The target is the phage minor structural protein GP20 from an uncultured Caudovirales phage, possibly only one domain of it, and the site considered here lies mostly on its helices.

Target sequence: MENMDGTSVEIKDPVAVLAALDRAKADAKKFRIEKEAIEQEIVATREKLNLNQTKLKNDKIIRSLTDNGVPNADKLLKYIKTSEIELTDDFEINGLDVQLEALKTDFPELFDPKMIVGGKADSGIASTVDSPLTATELQAKYVLGN

The binder is a minibinder of 74 residues that meets the target with two helices.

Starting sequence: SDEEEEAAAAAAREDAQLEEKKSLLAEQERLLSRLEAAMKSSSGGDEGSSDFKEDLMRQLMRLDRRMEAITSRQ

Predicted structure:
């Protein structure tokens, strides 16, 4: 209490003034602690938001590939630079077509008609049954024209 | 004094900002909980679960933009 000289300020109750100052200091400290806690929670929530947004983006990419007849869509996802693919506000995918073209060029085996794993071994042991004429999956490959 | 009035006004503005952030955070947490439950539930599958998840994510992104706008005013 360095300012208690009695003549410069009419202090009615110096104990009450000191108590008020202490409450103000405690309130300020409490506010800072709460603010820091809320800001930390905001960061944690944003991390969860980003994680779920990434999951939704990956699901949309897989669905887009499947709808366009791409075999092995879920396996192809690991070859896609998802950070370069934009998910718009309407949840449409931008940038996938460009990457898909590059992947068809660089990894054509990912786009093979699937070997149908039916638990049946072909008697020809040759490497595989890349039978170009097996029933069902050929239509997706007509682009290869013979 | 004028200095005390200005300090009180600044504290009130900070309090209002913090309360606004808390309100947005609570709503984000509520929607995130719903989204996370929808992500785990593949069985309710077709109730537009893709549209439902997308709508929740859209709302969450709007809340995040509002949260960021409050922070930028500081």

The site runs along the target's helical residues from Phe31 to Arg63 and takes in Asp89 and Phe91 from a neighbouring loop and strand. It mixes nonpolar side chains (Phe31, Ile38, Ile42, Leu49, Leu56, Phe91) with acids (Glu34, Glu39, Glu41) and bases (Lys35, Arg46, Lys60, Arg63). In the starting model, the binder's first helix lays Leu18, Leu25, Leu32, Leu35 and Met39 along this surface, while its second helix contributes Met57, Leu60 and Met67, flanked by charged residues. None of the binders described here has been made or assayed; structures and binding effects alike are computed. Each variant is compared with the running best, which is at first the starting design.

The first variant carries L25I + R58A. Leu25, on the first helix, lies against the target's Glu41, Ile42 and Thr45; Arg58, on the second, hydrogen-bonds to the backbone of the target's Asp89 and rests on Phe91. The sequence containing L25I + R58A is predicted to bind the target with about unchanged tightness, and the running best stays as it is. The modelled pose differs, however: Ile25 now meets the target's Asn52, Gln53, Leu56 and Phe91, and Ala58 has no lasting contact. Because the whole binder shifts, the result says little about either position in the original pose.

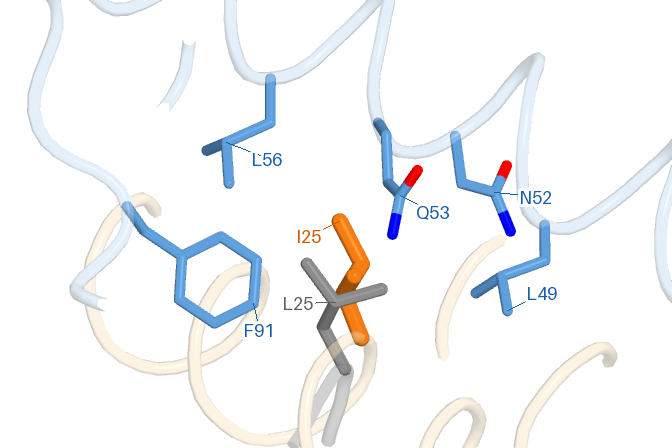
Close-up of L25I, with the old side chain in gray, the new one in orange and the target's Leu49, Asn52, Gln53, Leu56 and Phe91 in blue. Each close-up shows one of several predicted models, with close polar atoms joined by dashes; the text follows the consensus of the predictions, so the two can differ.

The next variant combines E29P + E54R. Glu29, mid-way along the first helix, sits near the target's Glu41, a like charge. Glu54, on the second helix, forms a salt bridge with the target's Lys60 and touches Phe91. If E29P + E54R were made, binding of this binder to the target would probably be severely compromised; neither edit is kept. The model settles on no reliable arrangement, so there are no new contacts to read. Proline tends to break a helix, and arginine would put positive charge near Lys60; either could contribute, and the pair does not separate them.

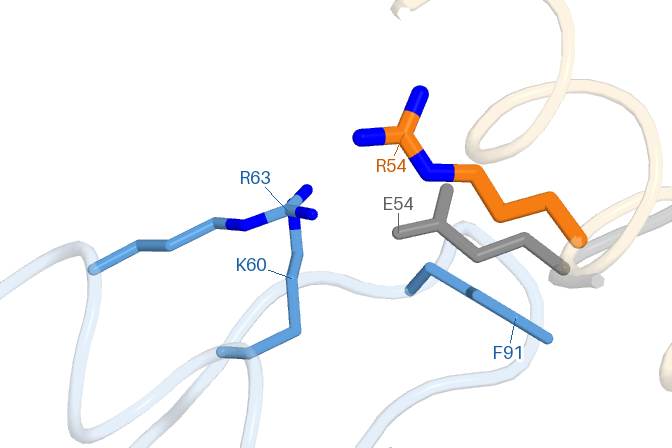
Close-up of E54R, with the target's Lys60, Arg63 and Phe91.

M57D + R58T alters two neighbours on the second helix. Met57 reaches into a largely nonpolar patch formed by the target's Leu49, Asn52, Gln53, Leu56 and Phe91, and Arg58 makes the Asp89 and Phe91 contacts already described. M57D + R58T: a far worse binder, by prediction, and the running best is unchanged. Again no trustworthy pose emerges. A likely reason is that aspartate brings a charge to a patch that methionine fills with nonpolar bulk, though the loss of Arg58 may also matter.

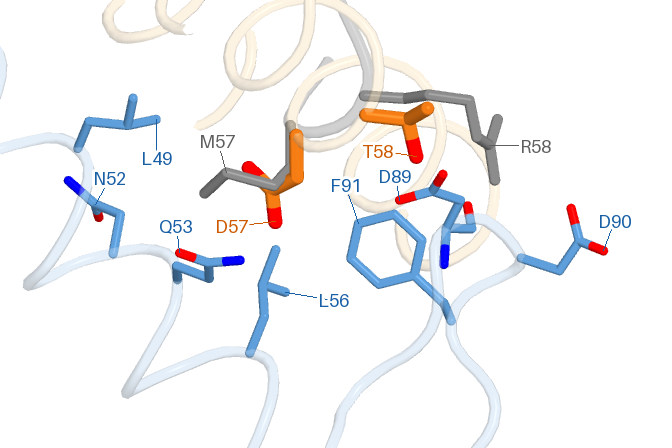
Close-up of M57D + R58T, laid onto the earlier design's pose, with the target's Leu49, Asn52, Gln53, Leu56, Asp89, Asp90 and Phe91.

L18Y + E54V touches both helices. Leu18 nestles among the target's Phe31, Glu34, Lys35 and Ile38, while Glu54 pairs with Lys60 and touches Phe91. In the presence of L18Y + E54V, predicted binding to the target appears diminished, and the edits are dropped. Tyr18 keeps Phe31, Lys35 and Ile38 but not Glu34; Val54 keeps Phe91 but cannot pair with Lys60. Nearby, the binder's Lys22 loses its contacts with Glu34 and Ile38, while Glu14 exchanges Phe31 for a salt bridge with Lys35. The lost charge pairs probably contribute, but the edits are not separated.

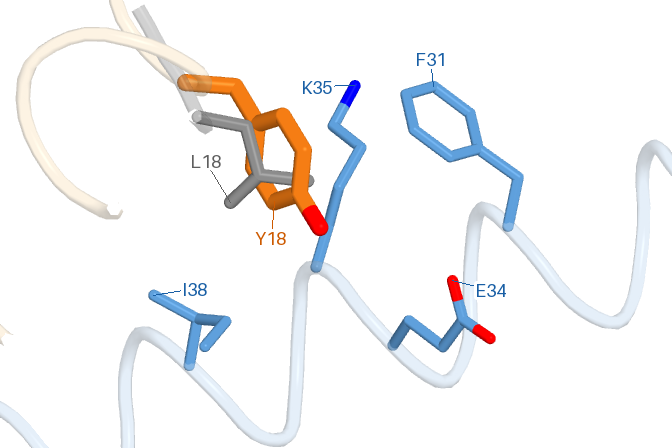
Close-up of L18Y, with the target's Phe31, Glu34, Lys35 and Ile38.

E14D + K21E stays on the first helix. Glu14 lies against the target's Phe31; Lys21 forms a salt bridge with Glu39 and rests on Ile42. Versus the running best, the E14D + K21E variant is probably the weaker binder, and it is set aside. Asp14 still meets Phe31 and Glu21 still meets Ile42, but the bridge to Glu39 is gone. The reversed charge at position 21, now negative near an acid, is the likelier cause, though the shorter Asp14 cannot be excluded.

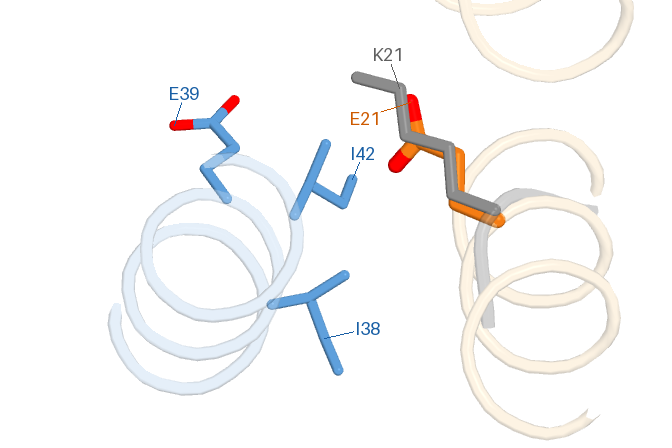
Close-up of K21E, with the target's Ile38, Glu39 and Ile42.

L18M + L35K returns to the first helix's nonpolar face. Leu18 has the contacts given above, and Leu35 lies against the target's Asn52. The sequence containing L18M + L35K is predicted to bind the target more loosely, so both leucines remain. Met18 no longer reaches Ile38, and Lys35 hydrogen-bonds to Asn52 instead of packing there. The binder's Met39 also loses Asn52 and Leu56, while Glu14 gains a salt bridge with the target's Lys35. Reduced nonpolar contact is a plausible reason, shared between the edits to an unknown degree.

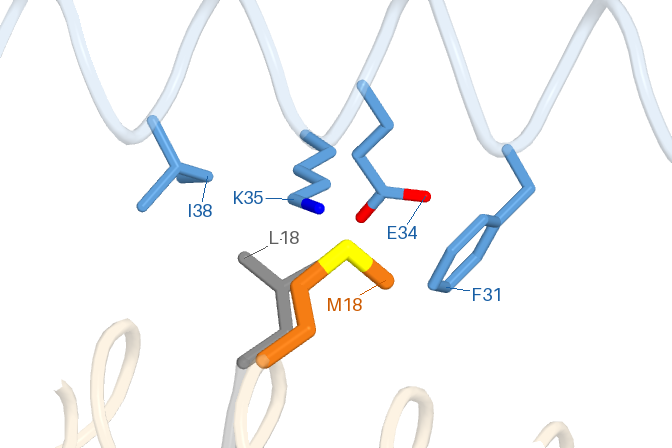
Close-up of L18M, with the target's Phe31, Glu34, Lys35 and Ile38.

M61L + T71E changes the second helix. Met61 grazes the target's Gln53 and Asp89, and Thr71, near the binder's C-terminus, makes no lasting contact. If M61L + T71E were made, binding of this binder to the target would probably be improved; both edits are carried forward in a new running best. Leu61 now rests on the target's Leu49, and Glu71 forms a salt bridge with Arg46. Glu14 also gains one with Lys35. A nonpolar contact and an opposite-charge pair, where little existed before, plausibly account for the gain, but their shares are unknown.

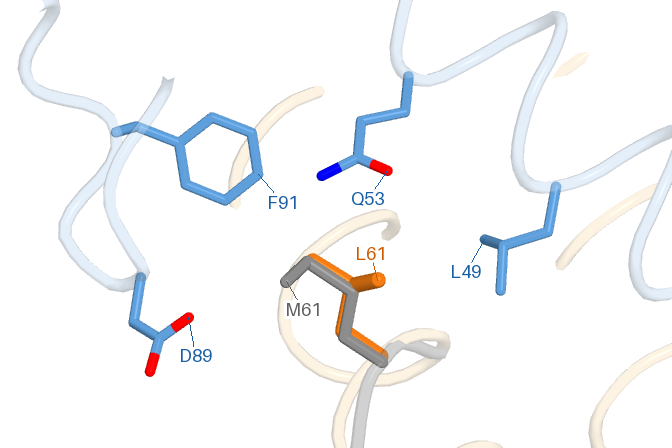
Close-up of M61L, with the target's Leu49, Gln53, Asp89 and Phe91.

E29A + M57N is built on this new background. Glu29 is still close to the target's Glu41, and Met57 still fills the patch from Leu49 to Phe91. E29A + M57N: a worse binder, by prediction, and not adopted. Ala29 makes no lasting contact, which at least removes the like-charge proximity. Asn57 keeps only Leu56 and Phe91, losing Leu49, Asn52 and Gln53. The smaller, polar side chain at 57 is the probable reason.

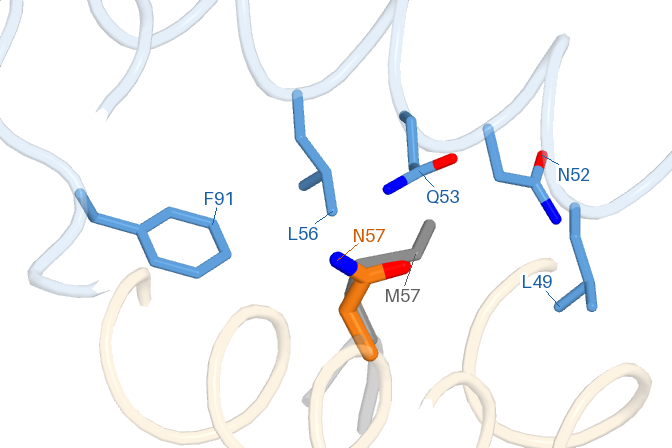
Close-up of M57N, with the target's Leu49, Asn52, Gln53, Leu56 and Phe91.

M57E + E71I again involves Met57 and its nonpolar patch, together with Glu71 and its salt bridge to the target's Arg46. In the presence of M57E + E71I, predicted binding to the target appears greatly diminished, and the running best stands. No dependable pose is found, so contacts cannot explain the result. Placing a charge at 57 and removing one that pairs with Arg46 are both unfavourable on simple grounds, and the variant does not apportion the loss.

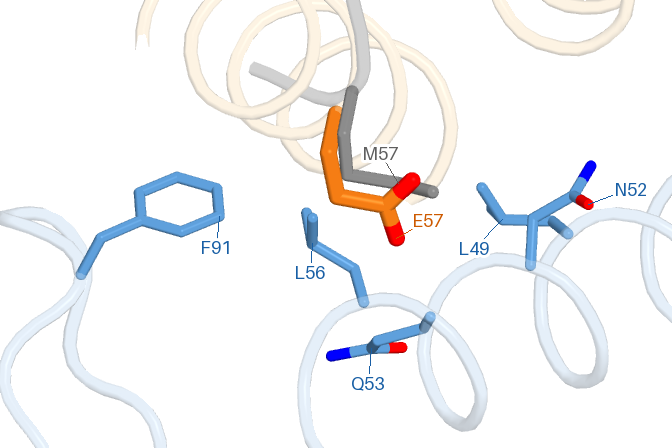
Close-up of M57E, with the target's Leu49, Asn52, Gln53, Leu56 and Phe91.

K21I + E29R edits two charged residues on the first helix. Lys21 bridges to the target's Glu39 and touches Ile42; Glu29 faces the like charge of Glu41. Versus the running best, the K21I + E29R variant is probably an about equally good binder, and the running best is retained. Ile21 only skims Ile38 and Ile42, while Arg29 forms a salt bridge with Glu41. Elsewhere, Glu14 loses its bridge to Lys35 and Asp64 its contact with Leu49, whereas Lys22 now packs against Glu34. The new charge pair may offset the lost ones.

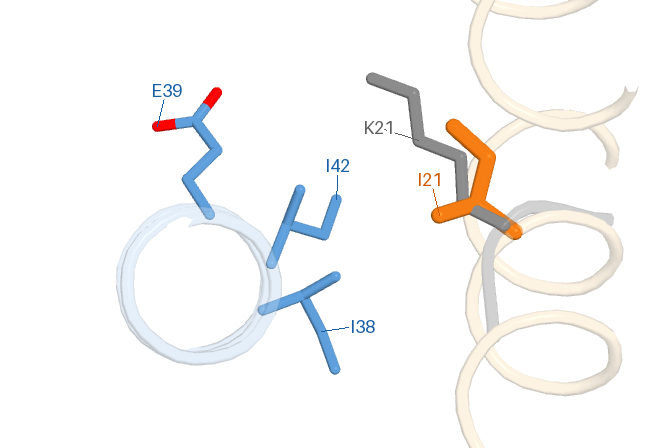
Close-up of K21I, with the target's Ile38, Glu39 and Ile42.

D64S + M67S places two serines on the second helix. Asp64 forms a salt bridge with the target's Arg46 and touches Leu49; Met67 packs on Ile42. The sequence containing D64S + M67S is predicted to bind the target far more loosely, and neither serine is kept. Ser64 and Ser67 make only marginal contact with the same target residues. The binder's Glu68 picks up a salt bridge with Arg46, but Glu14 loses its own with Lys35. Serine is small and uncharged, so it supplies neither the charge of Asp64 nor the nonpolar bulk of Met67; which loss weighs more is unresolved.

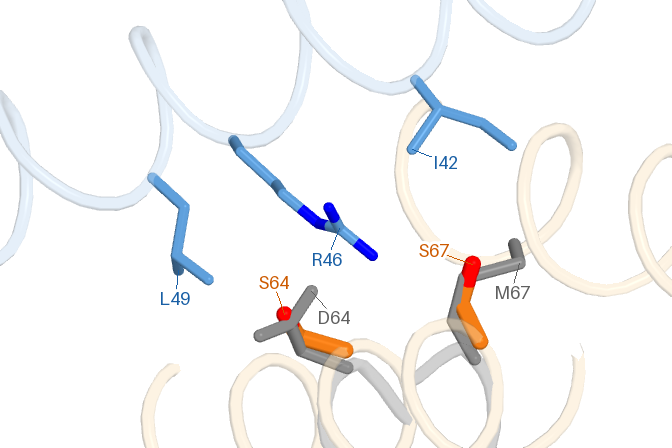
Close-up of D64S + M67S, with the old binder laid onto the new pose and the target's Ile42, Arg46 and Leu49.

D15R + E54D pairs an edit on each helix. Asp15 lies at the margin of the target's Phe31, and Glu54 has its salt bridge with Lys60 and its contact with Phe91. If D15R + E54D were made, binding of this binder to the target would probably be improved, and both edits enter the running best. Arg15 now packs on Phe31, while Asp54 preserves both of Glu54's contacts. The fuller cover of Phe31 by a longer side chain is the only evident gain, though the contacts do not exclude a benefit from Asp54.

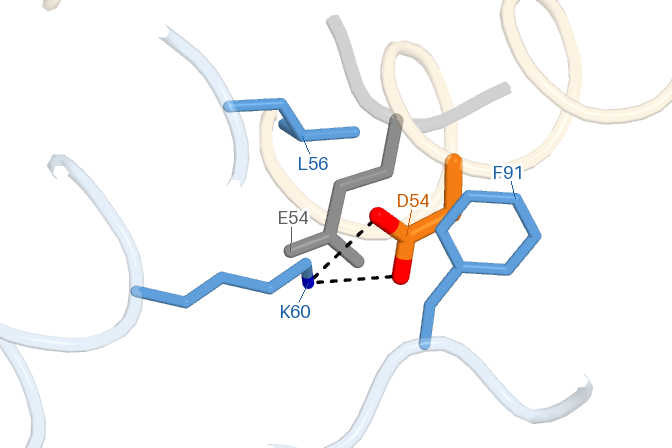
Close-up of E54D, with the target's Leu56, Lys60 and Phe91.

D54E + M57E restores the earlier glutamate at 54, where Asp54 pairs with the target's Lys60 and touches Phe91, and replaces Met57 in its nonpolar patch. D54E + M57E: a far worse binder, by prediction, and the running best is unchanged. The modelled pose moves, leaving Glu54 without lasting contact and Glu57 near the like charge of Glu41. Since glutamate at 54 holds its contacts in earlier designs, the charge at 57 is the more likely cause.

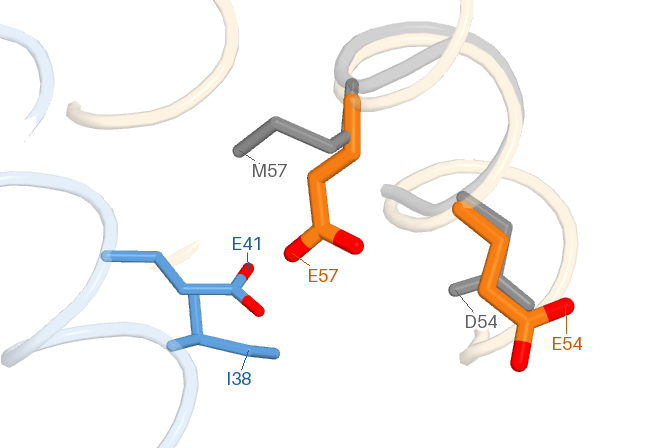
Close-up of D54E + M57E, with the old binder laid onto the new pose and the target's Ile38 and Glu41.

M39R + E68Y edits the end of the first helix and the outer part of the second. Met39 packs on the target's Lys55 and Leu56; Glu68 only skirts Arg46. In the presence of M39R + E68Y, predicted binding to the target appears largely unaffected, and the edits are not carried forward. Arg39 forms a salt bridge with Asp59 but sits close to Lys55, a like charge, and gives up Leu56. Tyr68 hydrogen-bonds to Arg46 and packs on it. Gains and losses at 39 may roughly cancel.

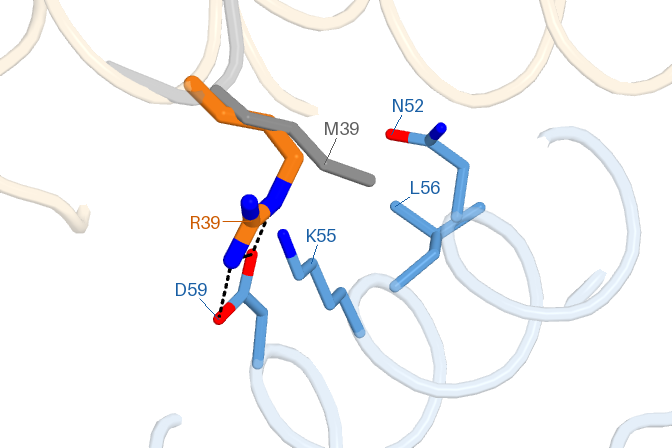
Close-up of M39R, with the target's Asn52, Lys55, Leu56 and Asp59.

M39R + D64N repeats the arginine beside a different partner. Met39 has the contacts just given, and Asp64 bridges to the target's Arg46 and touches Leu49. Versus the running best, the M39R + D64N variant is probably an about equally good binder, and it does not replace it. Arg39 behaves as before. Asn64 hydrogen-bonds to Arg46 and keeps Leu49, so a polar side chain of similar size seems able to stand in for the acid here.

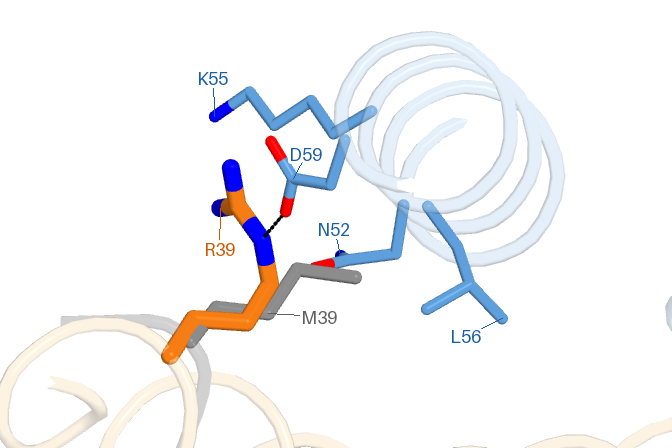
Close-up of M39R, seen here in the M39R + D64N variant, with the target's Asn52, Lys55, Leu56 and Asp59.

L35F + E68Y enlarges a side chain on each helix. Leu35 packs on the target's Asn52, and Glu68 again lies at the edge of Arg46. The sequence containing L35F + E68Y is predicted to bind the target with about unchanged tightness, so neither edit is adopted. Phe35 reaches Leu56 as well as Asn52, and Tyr68 again engages Arg46. The binder's Lys53 gains a salt bridge with Asp59, and Leu61 a contact with Gln53. The contacts do not explain why these additions bring no predicted gain.

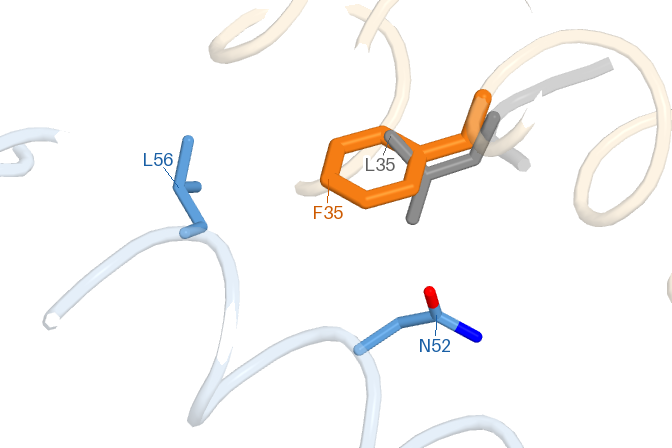
Close-up of L35F, with the target's Asn52 and Leu56.

The overall best is therefore the starting design with D15R + E54D + M61L + T71E, predicted to bind far better than the start.

Final sequence: SDEEEEAAAAAARERAQLEEKKSLLAEQERLLSRLEAAMKSSSGGDEGSSDFKDDLMRQLLRLDRRMEAIESRQ

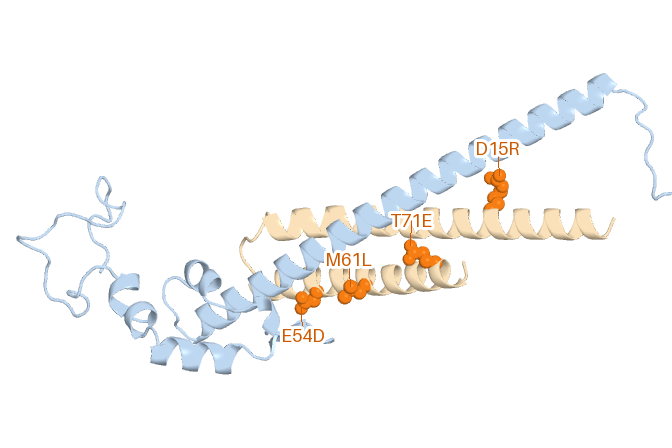
The whole final complex, with the target in pale blue, the binder in pale orange and the side chains that differ from the start as orange spheres.

Taken together, the predictions favor a binder that matches this target's alternation of nonpolar and charged surface. Position 57 carries the clearest lesson: it favors methionine, whose nonpolar bulk suits the patch around Leu49, Leu56 and Phe91. Aspartate, glutamate and asparagine there all accompany losses, large for the acids, although each came with another edit. Position 18 favors leucine over tyrosine or methionine, with the same reservation. At 61, leucine is favored for its contact with Leu49, and at 15, arginine for its packing on Phe31.

Charge should complement the target. An acid at 54 suits Lys60, with aspartate in the best design, and glutamate at 71 suits Arg46. Position 64 accepts aspartate or asparagine near Arg46, while serines at 64 and 67 together are best avoided. Glutamate at 21 is disfavored near Glu39, though lysine is not strictly required, since isoleucine is tolerated alongside E29R. Positions 39 and 68 look permissive for the changes tried, as does 35 for phenylalanine; lysine at 35 came with a loss that remains unassigned. Proline at 29 is a poor risk within a helix. Above all, the predictions advise against placing charge in the nonpolar patch or like charges opposite the target's own.